Substitutions in a minibinder against dihydrofolate reductase

The surface that this binder covers on dihydrofolate reductase from Halobacteriales is formed by two helical stretches and their neighbouring loops. It combines a hydrophobic patch of methionine, isoleucine, leucine and phenylalanine with a number of polar and charged side chains.

Target sequence: MTRLVLIAAIAENGVIGNDGGMPWHYSEDMRHFKETTMGHPVVMGRTTYESIAAQMDGPLPGRTNVVLSRSNPDLPEEVVLVHGVEEAMAEIEELDDVAYITGGAAVYEQFLPHADEMILTEIHESYEGDTYFPEWDPEEWREVERDERDEFDFVRYER

Starting binder, 80 residues: MSEIEKLEKKLDRFGVGSFGGMLFFLVELYDAPMETFEEFEEIYKEIEKVKDPEERKKMWDELLELIKKVQREYLEEAER

Here is the predicted structure of the unmutated complex.
Amino acid sequence: MTRLVLIAAIAENGVIGNDGGMPWHYSEDMRHFKETTMGHPVVMGRTTYESIAAQMDGPLPGRTNVVLSRSNPDLPEEVVLVHGVEEAMAEIEELDDVAYITGGAAVYEQFLPHADEMILTEIHESYEGDTYFPEWDPEEWREVERDERDEFDFVRYER
Amino acid sequence: MSEIEKLEKKLDRFGVGSFGGMLFFLVELYDAPMETFEEFEEIYKEIEKVKDPEERKKMWDELLELIKKVQREYLEEAER
């Protein structure tokens, strides 16, 4: 059974985005994301994919990009299109023993009930934003690792 | 077109408002010590404080040339 892992950077006040982007720019977190997800499926909403594709001129390299959309967007052949959480989980099961849920907010919310782990970059400041990580119950989750930095911590939660 | 020329052409497509996207692109596709990227971040923080659009653009152009220089050096080193 494929392990589902939410991976996100979250401001102190829960913000994950503002006006289609992130209000912070931490290259160490970007490298952490790359190294954590490399070689494994990454699952995202259409809006998140389009933002990445614009920056990268294509999908994230070295990872099967799984895009959740209710419609049928024109996507590169190597990108896996799914139309719901059950379809996504079925595709992921055929791909790997682990898959990473990479956002945005609606996708985090839909996958949170199914998640086995969360790998969170907990940013030490609050930011103004219009997009938030879904609420979760800290008593349901166990903190198993915390790697501290000056401006953020890398934290792993399991259940 | 060489890898260096392709990289520099891509970097020219980012403006001052898209520093985060440029940084993500570089981290995803190219290697450099994290200290190098952290220096770019600190310079960008100073650029964001500048209110005069002409001065901000000039400082951005200088940062962009530094980024190109650093990335060119890593690509040339990799070819040796």

The target's hydrophobic patch consists of Met30, Phe33, Ile52, Met56 and Leu60, and its more polar contact points include His25, Ser27, Arg31, Lys34, Asp57 and Arg63. The binder meets them mainly with its second and third helices. All structures and effects on binding described here are computed by a model, not measured. Each step alters the working design, meaning the best one so far, and is compared with it.

Step 1. Binder Glu28, in the second helix, forms a salt bridge with target Arg63, lies against target Lys34, Met56 and Leu60, and hydrogen-bonds to that lysine through its backbone. What follows from changing glutamate 28 to tyrosine?

Prediction: The variant is far less likely to bind, by the model, and is dropped. It cannot be placed on the target with confidence, so its contacts are unknown. Plausibly the site needs a negative charge facing target Arg63.

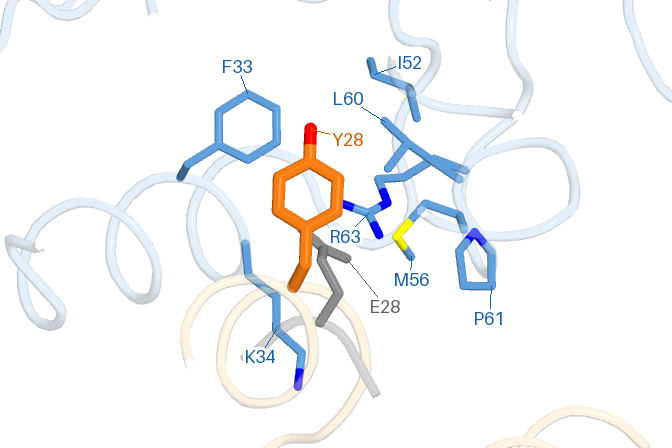
Binder glutamate 28 to tyrosine, with the old side chain in gray, the new one in orange and target residues, including Lys34, Met56, Leu60 and Arg63, in blue. The close-ups each come from a single predicted structure, whose polar contacts are dashed; a bond that most other predictions lack is treated as absent in the text.

Step 2. Binder Leu29 rests on target Met56, while binder Asp31, in the following loop, only grazes target Lys34. What happens on changing leucine 29 to isoleucine and aspartate 31 to glutamate?

Prediction: The pair is tolerated without gain and is not kept. Binder Glu31 forms a salt bridge with target Lys34 but also nears the like charge of target Glu35. Binder Ile29 makes only glancing contact, and binder Glu28 leaves target Leu60. Small gains and losses may cancel.

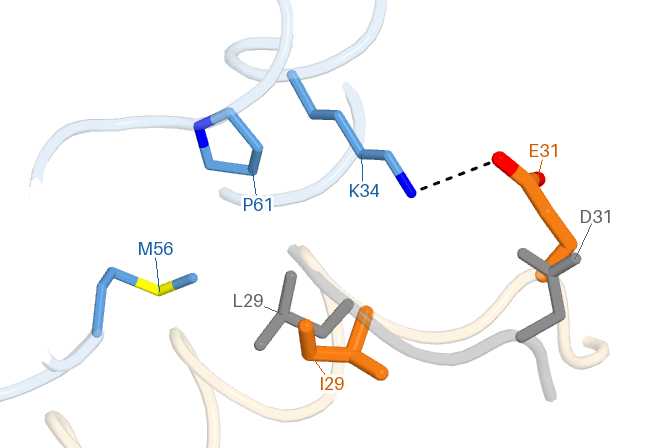
Binder leucine 29 to isoleucine and aspartate 31 to glutamate, with target Lys34, Met56 and Pro61.

Step 3. What does leucine 29 to isoleucine do alone, at this binder position against target Met56?

Prediction: The modelled interaction stays about the same, and leucine remains. Isoleucine keeps the contact with target Met56, although binder Glu28 again leaves target Leu60. The two hydrophobic isomers seem interchangeable here.

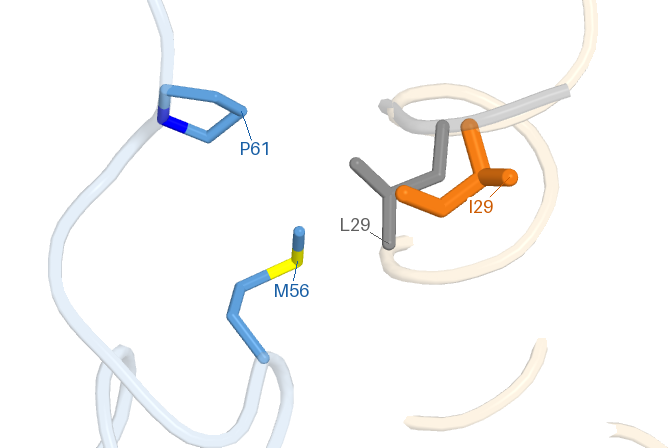
Binder leucine 29 to isoleucine, beside target Met56 and Pro61.

Step 4. Binder Val27, in the second helix, sits against target Ser27, Met30 and Arg31, with a hydrogen bond from its backbone to target Lys34. How does valine 27 to tryptophan fare?

Prediction: This substitution is very damaging and is discarded. Tryptophan contacts target Met30, Arg31 and Lys34 and adds a hydrogen bond to the Met30 backbone. However, binder Leu23 loses target His25 and Ser27, and binder Lys10 loses its bond to the backbone of target Gln55. The large ring probably shifts the binder out of its close fit.

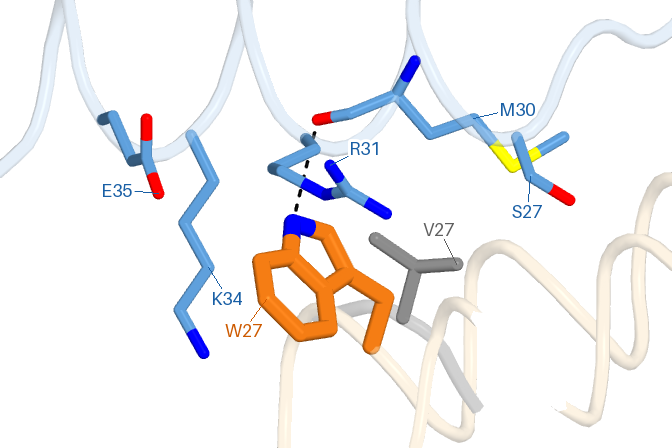
Binder valine 27 to tryptophan, among target Ser27, Met30, Arg31 and Lys34.

Step 5. Binder Asp31 scarcely reaches target Lys34. What comes of aspartate 31 to glutamate by itself?

Prediction: It is harmless but no help, so the working design stands. The longer side chain makes a salt bridge with target Lys34. Such pairs often add little on a protein surface, where water competes for both charges, and that may apply here.

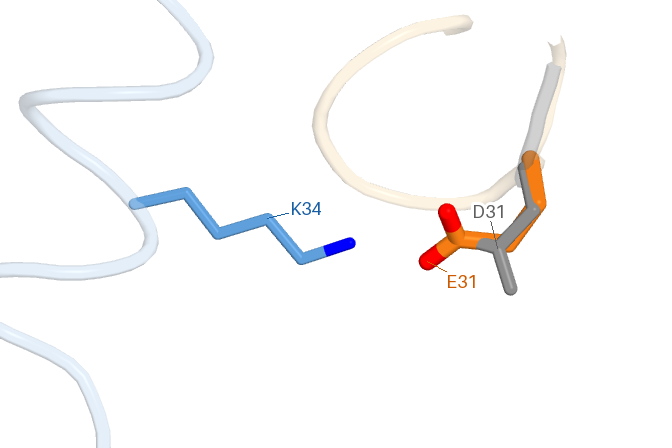
Binder aspartate 31 to glutamate, with target Lys34.

Step 6. Binder Phe19, in the second helix, lies against target His25. What is the effect of phenylalanine 19 to serine?

Prediction: The modelled interaction gets much weaker, and phenylalanine stays. Serine has no lasting contact with the target. Binder Leu23 also loses target His25, and binder Val27 and Phe37 lose target Ser27, although binder Asp31 gains a salt bridge to target Lys34. The ring appears to help seat this whole side of the interface.

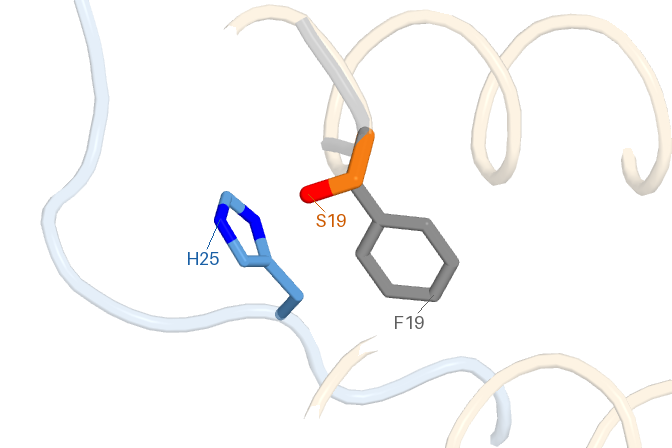
Binder phenylalanine 19 to serine, next to target His25.

Step 7. In the second helix, binder Leu23 touches target His25, Ser27 and Met30, and binder Leu29 touches target Met56. What results from leucine 23 to isoleucine together with leucine 29 to methionine?

Prediction: The variant is about as likely to bind as before, and neither substitution is kept. Binder Ile23 holds target Ser27 and Met30 but not His25, binder Met29 rests on target Met56, and binder Asp31 pairs with target Lys34. Hydrophobic side chains of similar size seem to preserve enough of the fit.

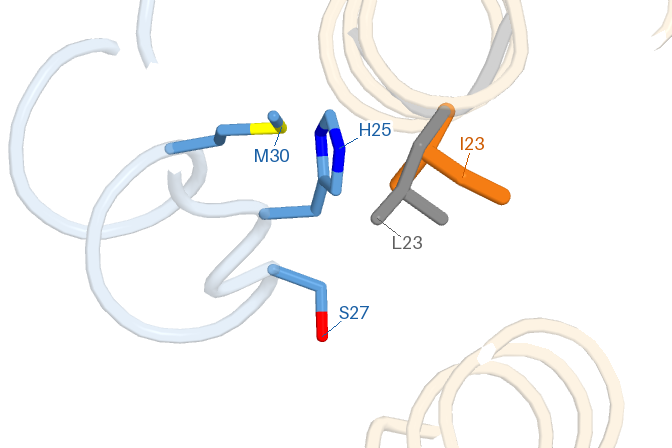
Binder leucine 23 to isoleucine, with target His25, Ser27 and Met30.

Step 8. Binder Glu28 pairs with target Arg63 beside the hydrophobic patch, while binder Glu38, in the third helix, lies near the like charge of the target's own Glu28. What about changing the binder's glutamate 28 to valine and glutamate 38 to aspartate?

Prediction: Together they are very harmful and are dropped. The model finds no reliable placement for the binder. Neither substitution is tested alone, but the resemblance to step 1 suggests the loss of the charge facing target Arg63 as the cause.

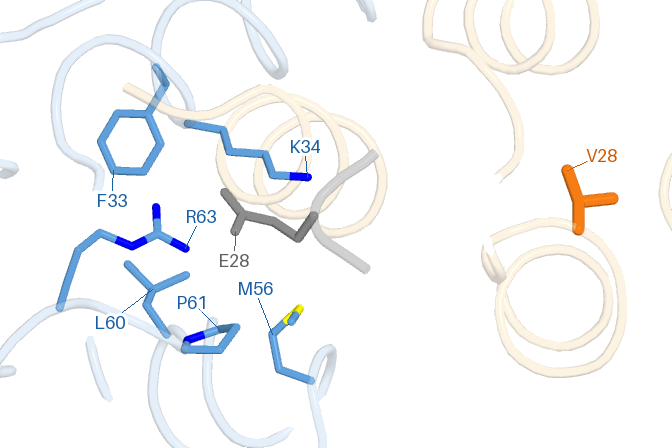
Binder glutamate 28 to valine, laid onto the earlier design's pose, with target Lys34, Met56, Leu60 and Arg63.

Step 9. Binder Leu29 contacts target Met56, and binder Phe37, in the third helix, contacts target Ser27. How does the design respond to leucine 29 to asparagine with phenylalanine 37 to leucine?

Prediction: It is expected to bind more tightly, and both substitutions enter the working design. Binder Asn29 only brushes target Met56 and Pro61, binder Leu37 keeps the contact with target Ser27, and binder Glu28 leaves target Leu60. These contacts do not explain the gain, and neither substitution can be credited separately.

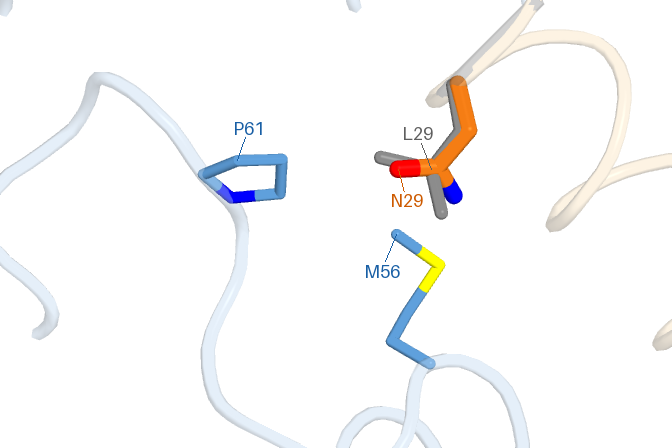
Binder leucine 29 to asparagine, near target Met56 and Pro61.

Step 10. Binder Val27 fits against target Ser27, Met30 and Arg31. What does valine 27 to asparagine do?

Prediction: The modelled interaction gets weaker, so valine stays. Asparagine adds hydrogen bonds to target Arg31 and the backbone of target Met30. Meanwhile binder Leu23, Phe24 and Glu41 lose their respective contacts with target His25, Phe33 and Tyr26. The new polar bonds apparently do not repay the disturbed packing.

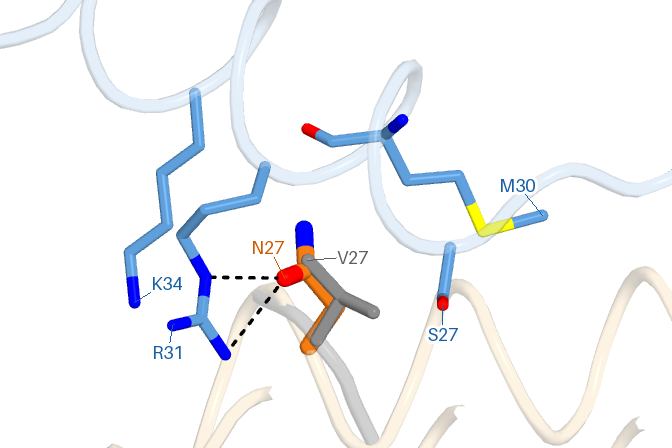
Binder valine 27 to asparagine, with target Ser27, Met30, Arg31 and Lys34.

Step 11. Binder Val27 has those same neighbours, and binder Glu38 still sits near the negative charge of target Glu28. What if valine 27 to asparagine comes with glutamate 38 to leucine?

Prediction: This variant is less likely to bind, by the model, and is set aside. Binder Leu38 removes the like-charge pairing but finds no steady partner. Binder Asn27 bonds as in step 10, while binder Leu23 loses target His25 and Ser27 and binder Phe24 loses target Phe33. The asparagine is probably still the liability.

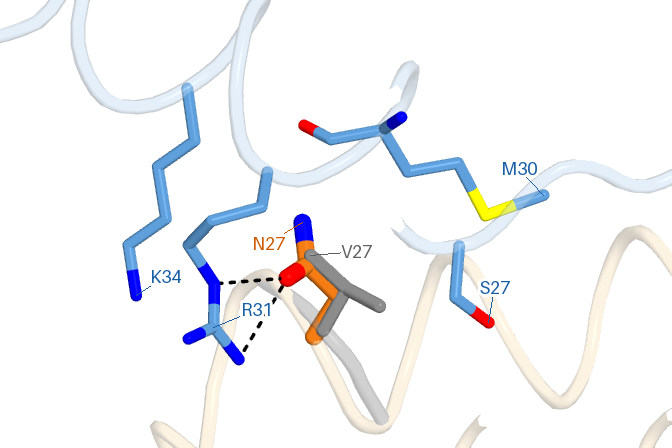
Binder valine 27 to asparagine, facing target Ser27, Met30, Arg31 and Lys34.

Step 12. Binder Phe25, in the second helix, leans on target Met56, and binder Val27 on target Ser27, Met30 and Arg31. What follows from phenylalanine 25 to tyrosine plus valine 27 to asparagine?

Prediction: The combination is damaging and is not carried forward. Binder Tyr25 keeps target Met56, and binder Asn27 repeats its hydrogen bonds. Binder Leu23 again loses target His25, and binder Phe24 loses target Phe33, a recurring pattern that points to the asparagine.

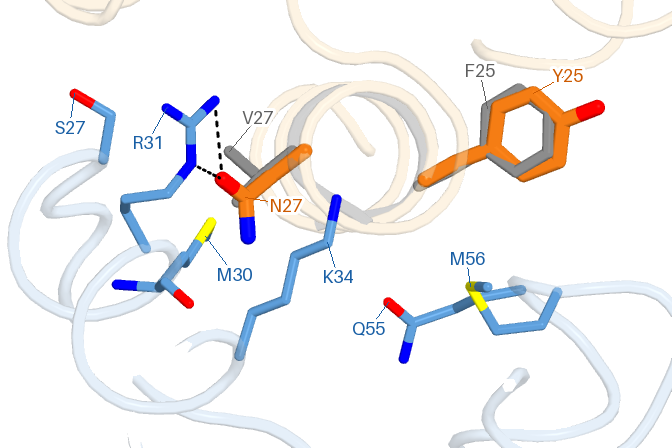
Binder valine 27 to asparagine and phenylalanine 25 to tyrosine, with target Met30, Arg31, Gln55 and Met56.

Step 13. Binder Tyr44, in the third helix, rests against target His25. How does tyrosine 44 to leucine turn out?

Prediction: The variant is expected to bind more weakly, and tyrosine is retained. Leucine still touches target His25, while binder Val27 loses target Ser27. A flat aromatic ring may suit the histidine better than a branched aliphatic side chain does.

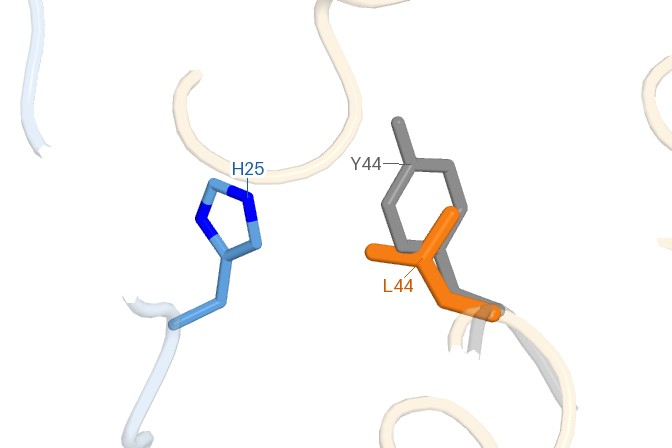
Binder tyrosine 44 to leucine, beside target His25.

Step 14. What does phenylalanine 25 to tyrosine do alone, where the binder's ring meets target Met56?

Prediction: It is tolerated, with no advantage, and is not adopted. The ring still lies on target Met56, so the added hydroxyl seems unimportant. This supports tracing the loss in step 12 to binder Asn27.

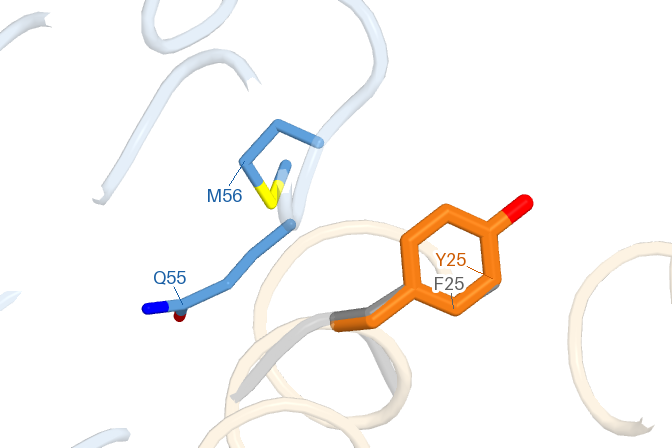
Binder phenylalanine 25 to tyrosine, with target Gln55 and Met56.

Step 15. Binder Arg56, in the fourth helix, has no persistent contact with the target. What is the effect of arginine 56 to lysine?

Prediction: Modelled binding is essentially unchanged, and arginine stays. Lysine likewise finds no partner on the target, and keeping the same charge away from the interface presumably alters little.

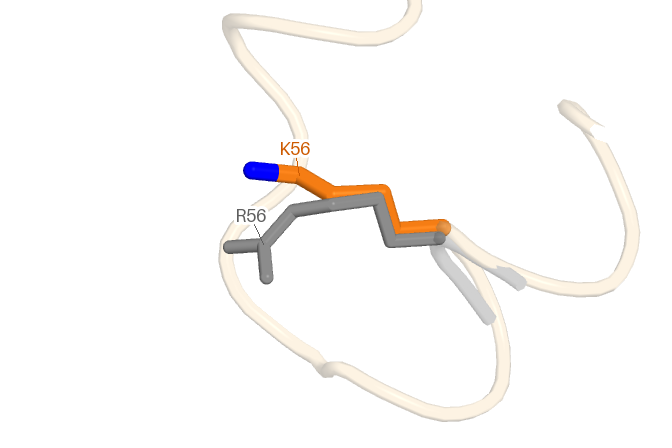
Binder arginine 56 to lysine, with no target residue near enough to be drawn.

Step 16. Binder Arg13, in the first helix, forms a salt bridge with target Asp57. What happens with arginine 13 to lysine?

Prediction: The substitution is harmless, and the working design stays as it is. Lysine does not maintain the salt bridge, which therefore looks dispensable, perhaps because binder Lys10 also pairs with target Asp57.

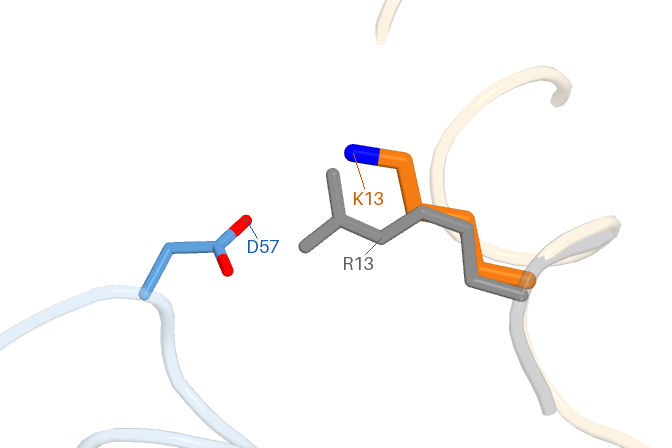
Binder arginine 13 to lysine, with target Asp57.

Step 17. Binder Phe25 presents its ring to target Met56. What comes of phenylalanine 25 to leucine?

Prediction: Binding is about equally likely, by the model, and phenylalanine remains. Leucine also rests on target Met56, so a ring seems unnecessary. Binder Lys10 loses its salt bridge to target Asp57 and its hydrogen bonds to the backbone of target Ala54 and Gln55, at no evident cost.

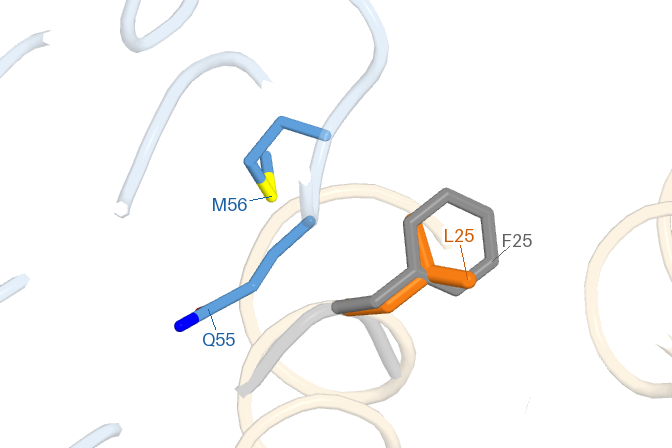
Binder phenylalanine 25 to leucine, near target Gln55 and Met56.

Step 18. Binder Leu23 lies among target His25, Ser27 and Met30. How does leucine 23 to phenylalanine fare?

Prediction: The modelled interaction gets far weaker, and the variant is discarded. Binder Phe23 touches target Ser27 and Met30 but not His25. Binder Lys10 loses the same bonds as in step 17, and binder Arg13 gains one to the backbone of target Ala54. Similar losses are tolerated in steps 7 and 17, so they do not explain the drop on their own. The ring may be too bulky for this position.

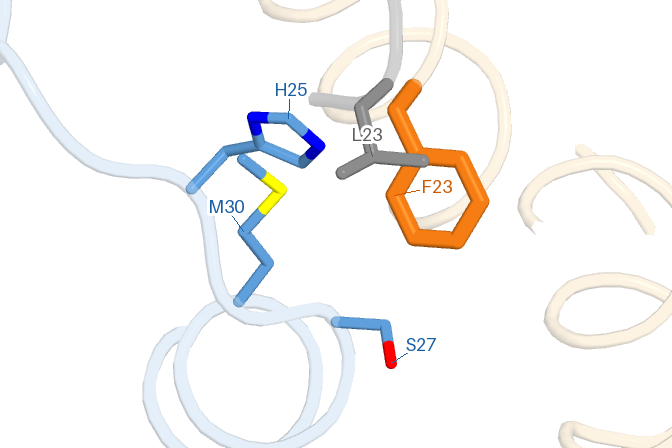
Binder leucine 23 to phenylalanine, with target His25, Ser27 and Met30.

Step 19. Binder Ala32, in the loop between the second and third helices, hydrogen-bonds through its backbone to target Arg31. What does alanine 32 to leucine do?

Prediction: It is advantageous and joins the working design. The backbone bond persists, binder Glu28 regains target Leu60, and binder Val27 loses target Ser27. The leucine side chain adds no target contact, so the cause is unclear. It might steady the binder's own loop.

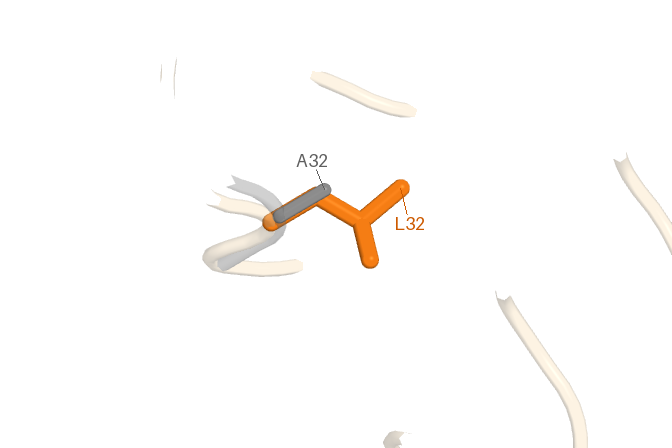
Binder alanine 32 to leucine, with no target residue close enough to be drawn.

The best design overall carries leucine 29 to asparagine, phenylalanine 37 to leucine and alanine 32 to leucine. By the model, it is far more likely to bind than the starting binder, and its interface is predicted with confidence.

Final sequence: MSEIEKLEKKLDRFGVGSFGGMLFFLVENYDLPMETLEEFEEIYKEIEKVKDPEERKKMWDELLELIKKVQREYLEEAER

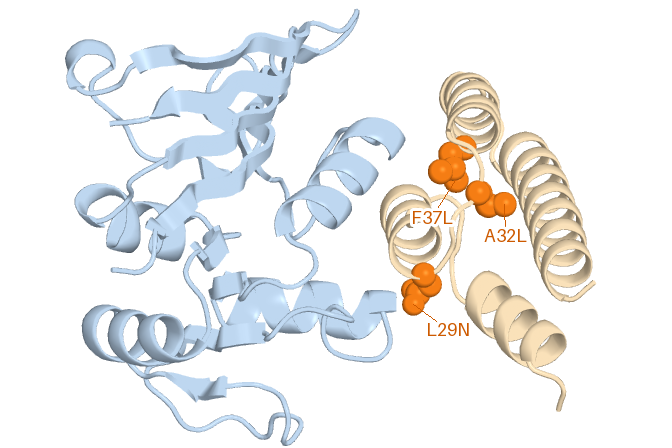
The whole final complex, with the target in pale blue, the binder in pale orange and the side chains that differ from the start as orange spheres.

Against this target, the predictions favor a closely fitting second helix. They favor binder Glu28 facing target Arg63, a small hydrophobic Val27 against target Met30 and Arg31, and a medium aliphatic side chain at binder position 23. Near target His25 they favor aromatic rings, supplied by binder Phe19 and Tyr44. Binder Phe24 spans the hydrophobic patch and binder Glu41 hydrogen-bonds to target Ser27, though neither is tested by substitution.

The predictions also favor binder Leu32 and, as a pair, binder Asn29 and Leu37. They allow aromatic or aliphatic side chains at binder position 25 and conservative exchanges at binder positions 13, 31 and 56. They argue against replacing the binder's Glu28, removing its rings beside target His25, putting large rings at its positions 23 or 27, or trading its Val27 for asparagine, even when that brings extra hydrogen bonds.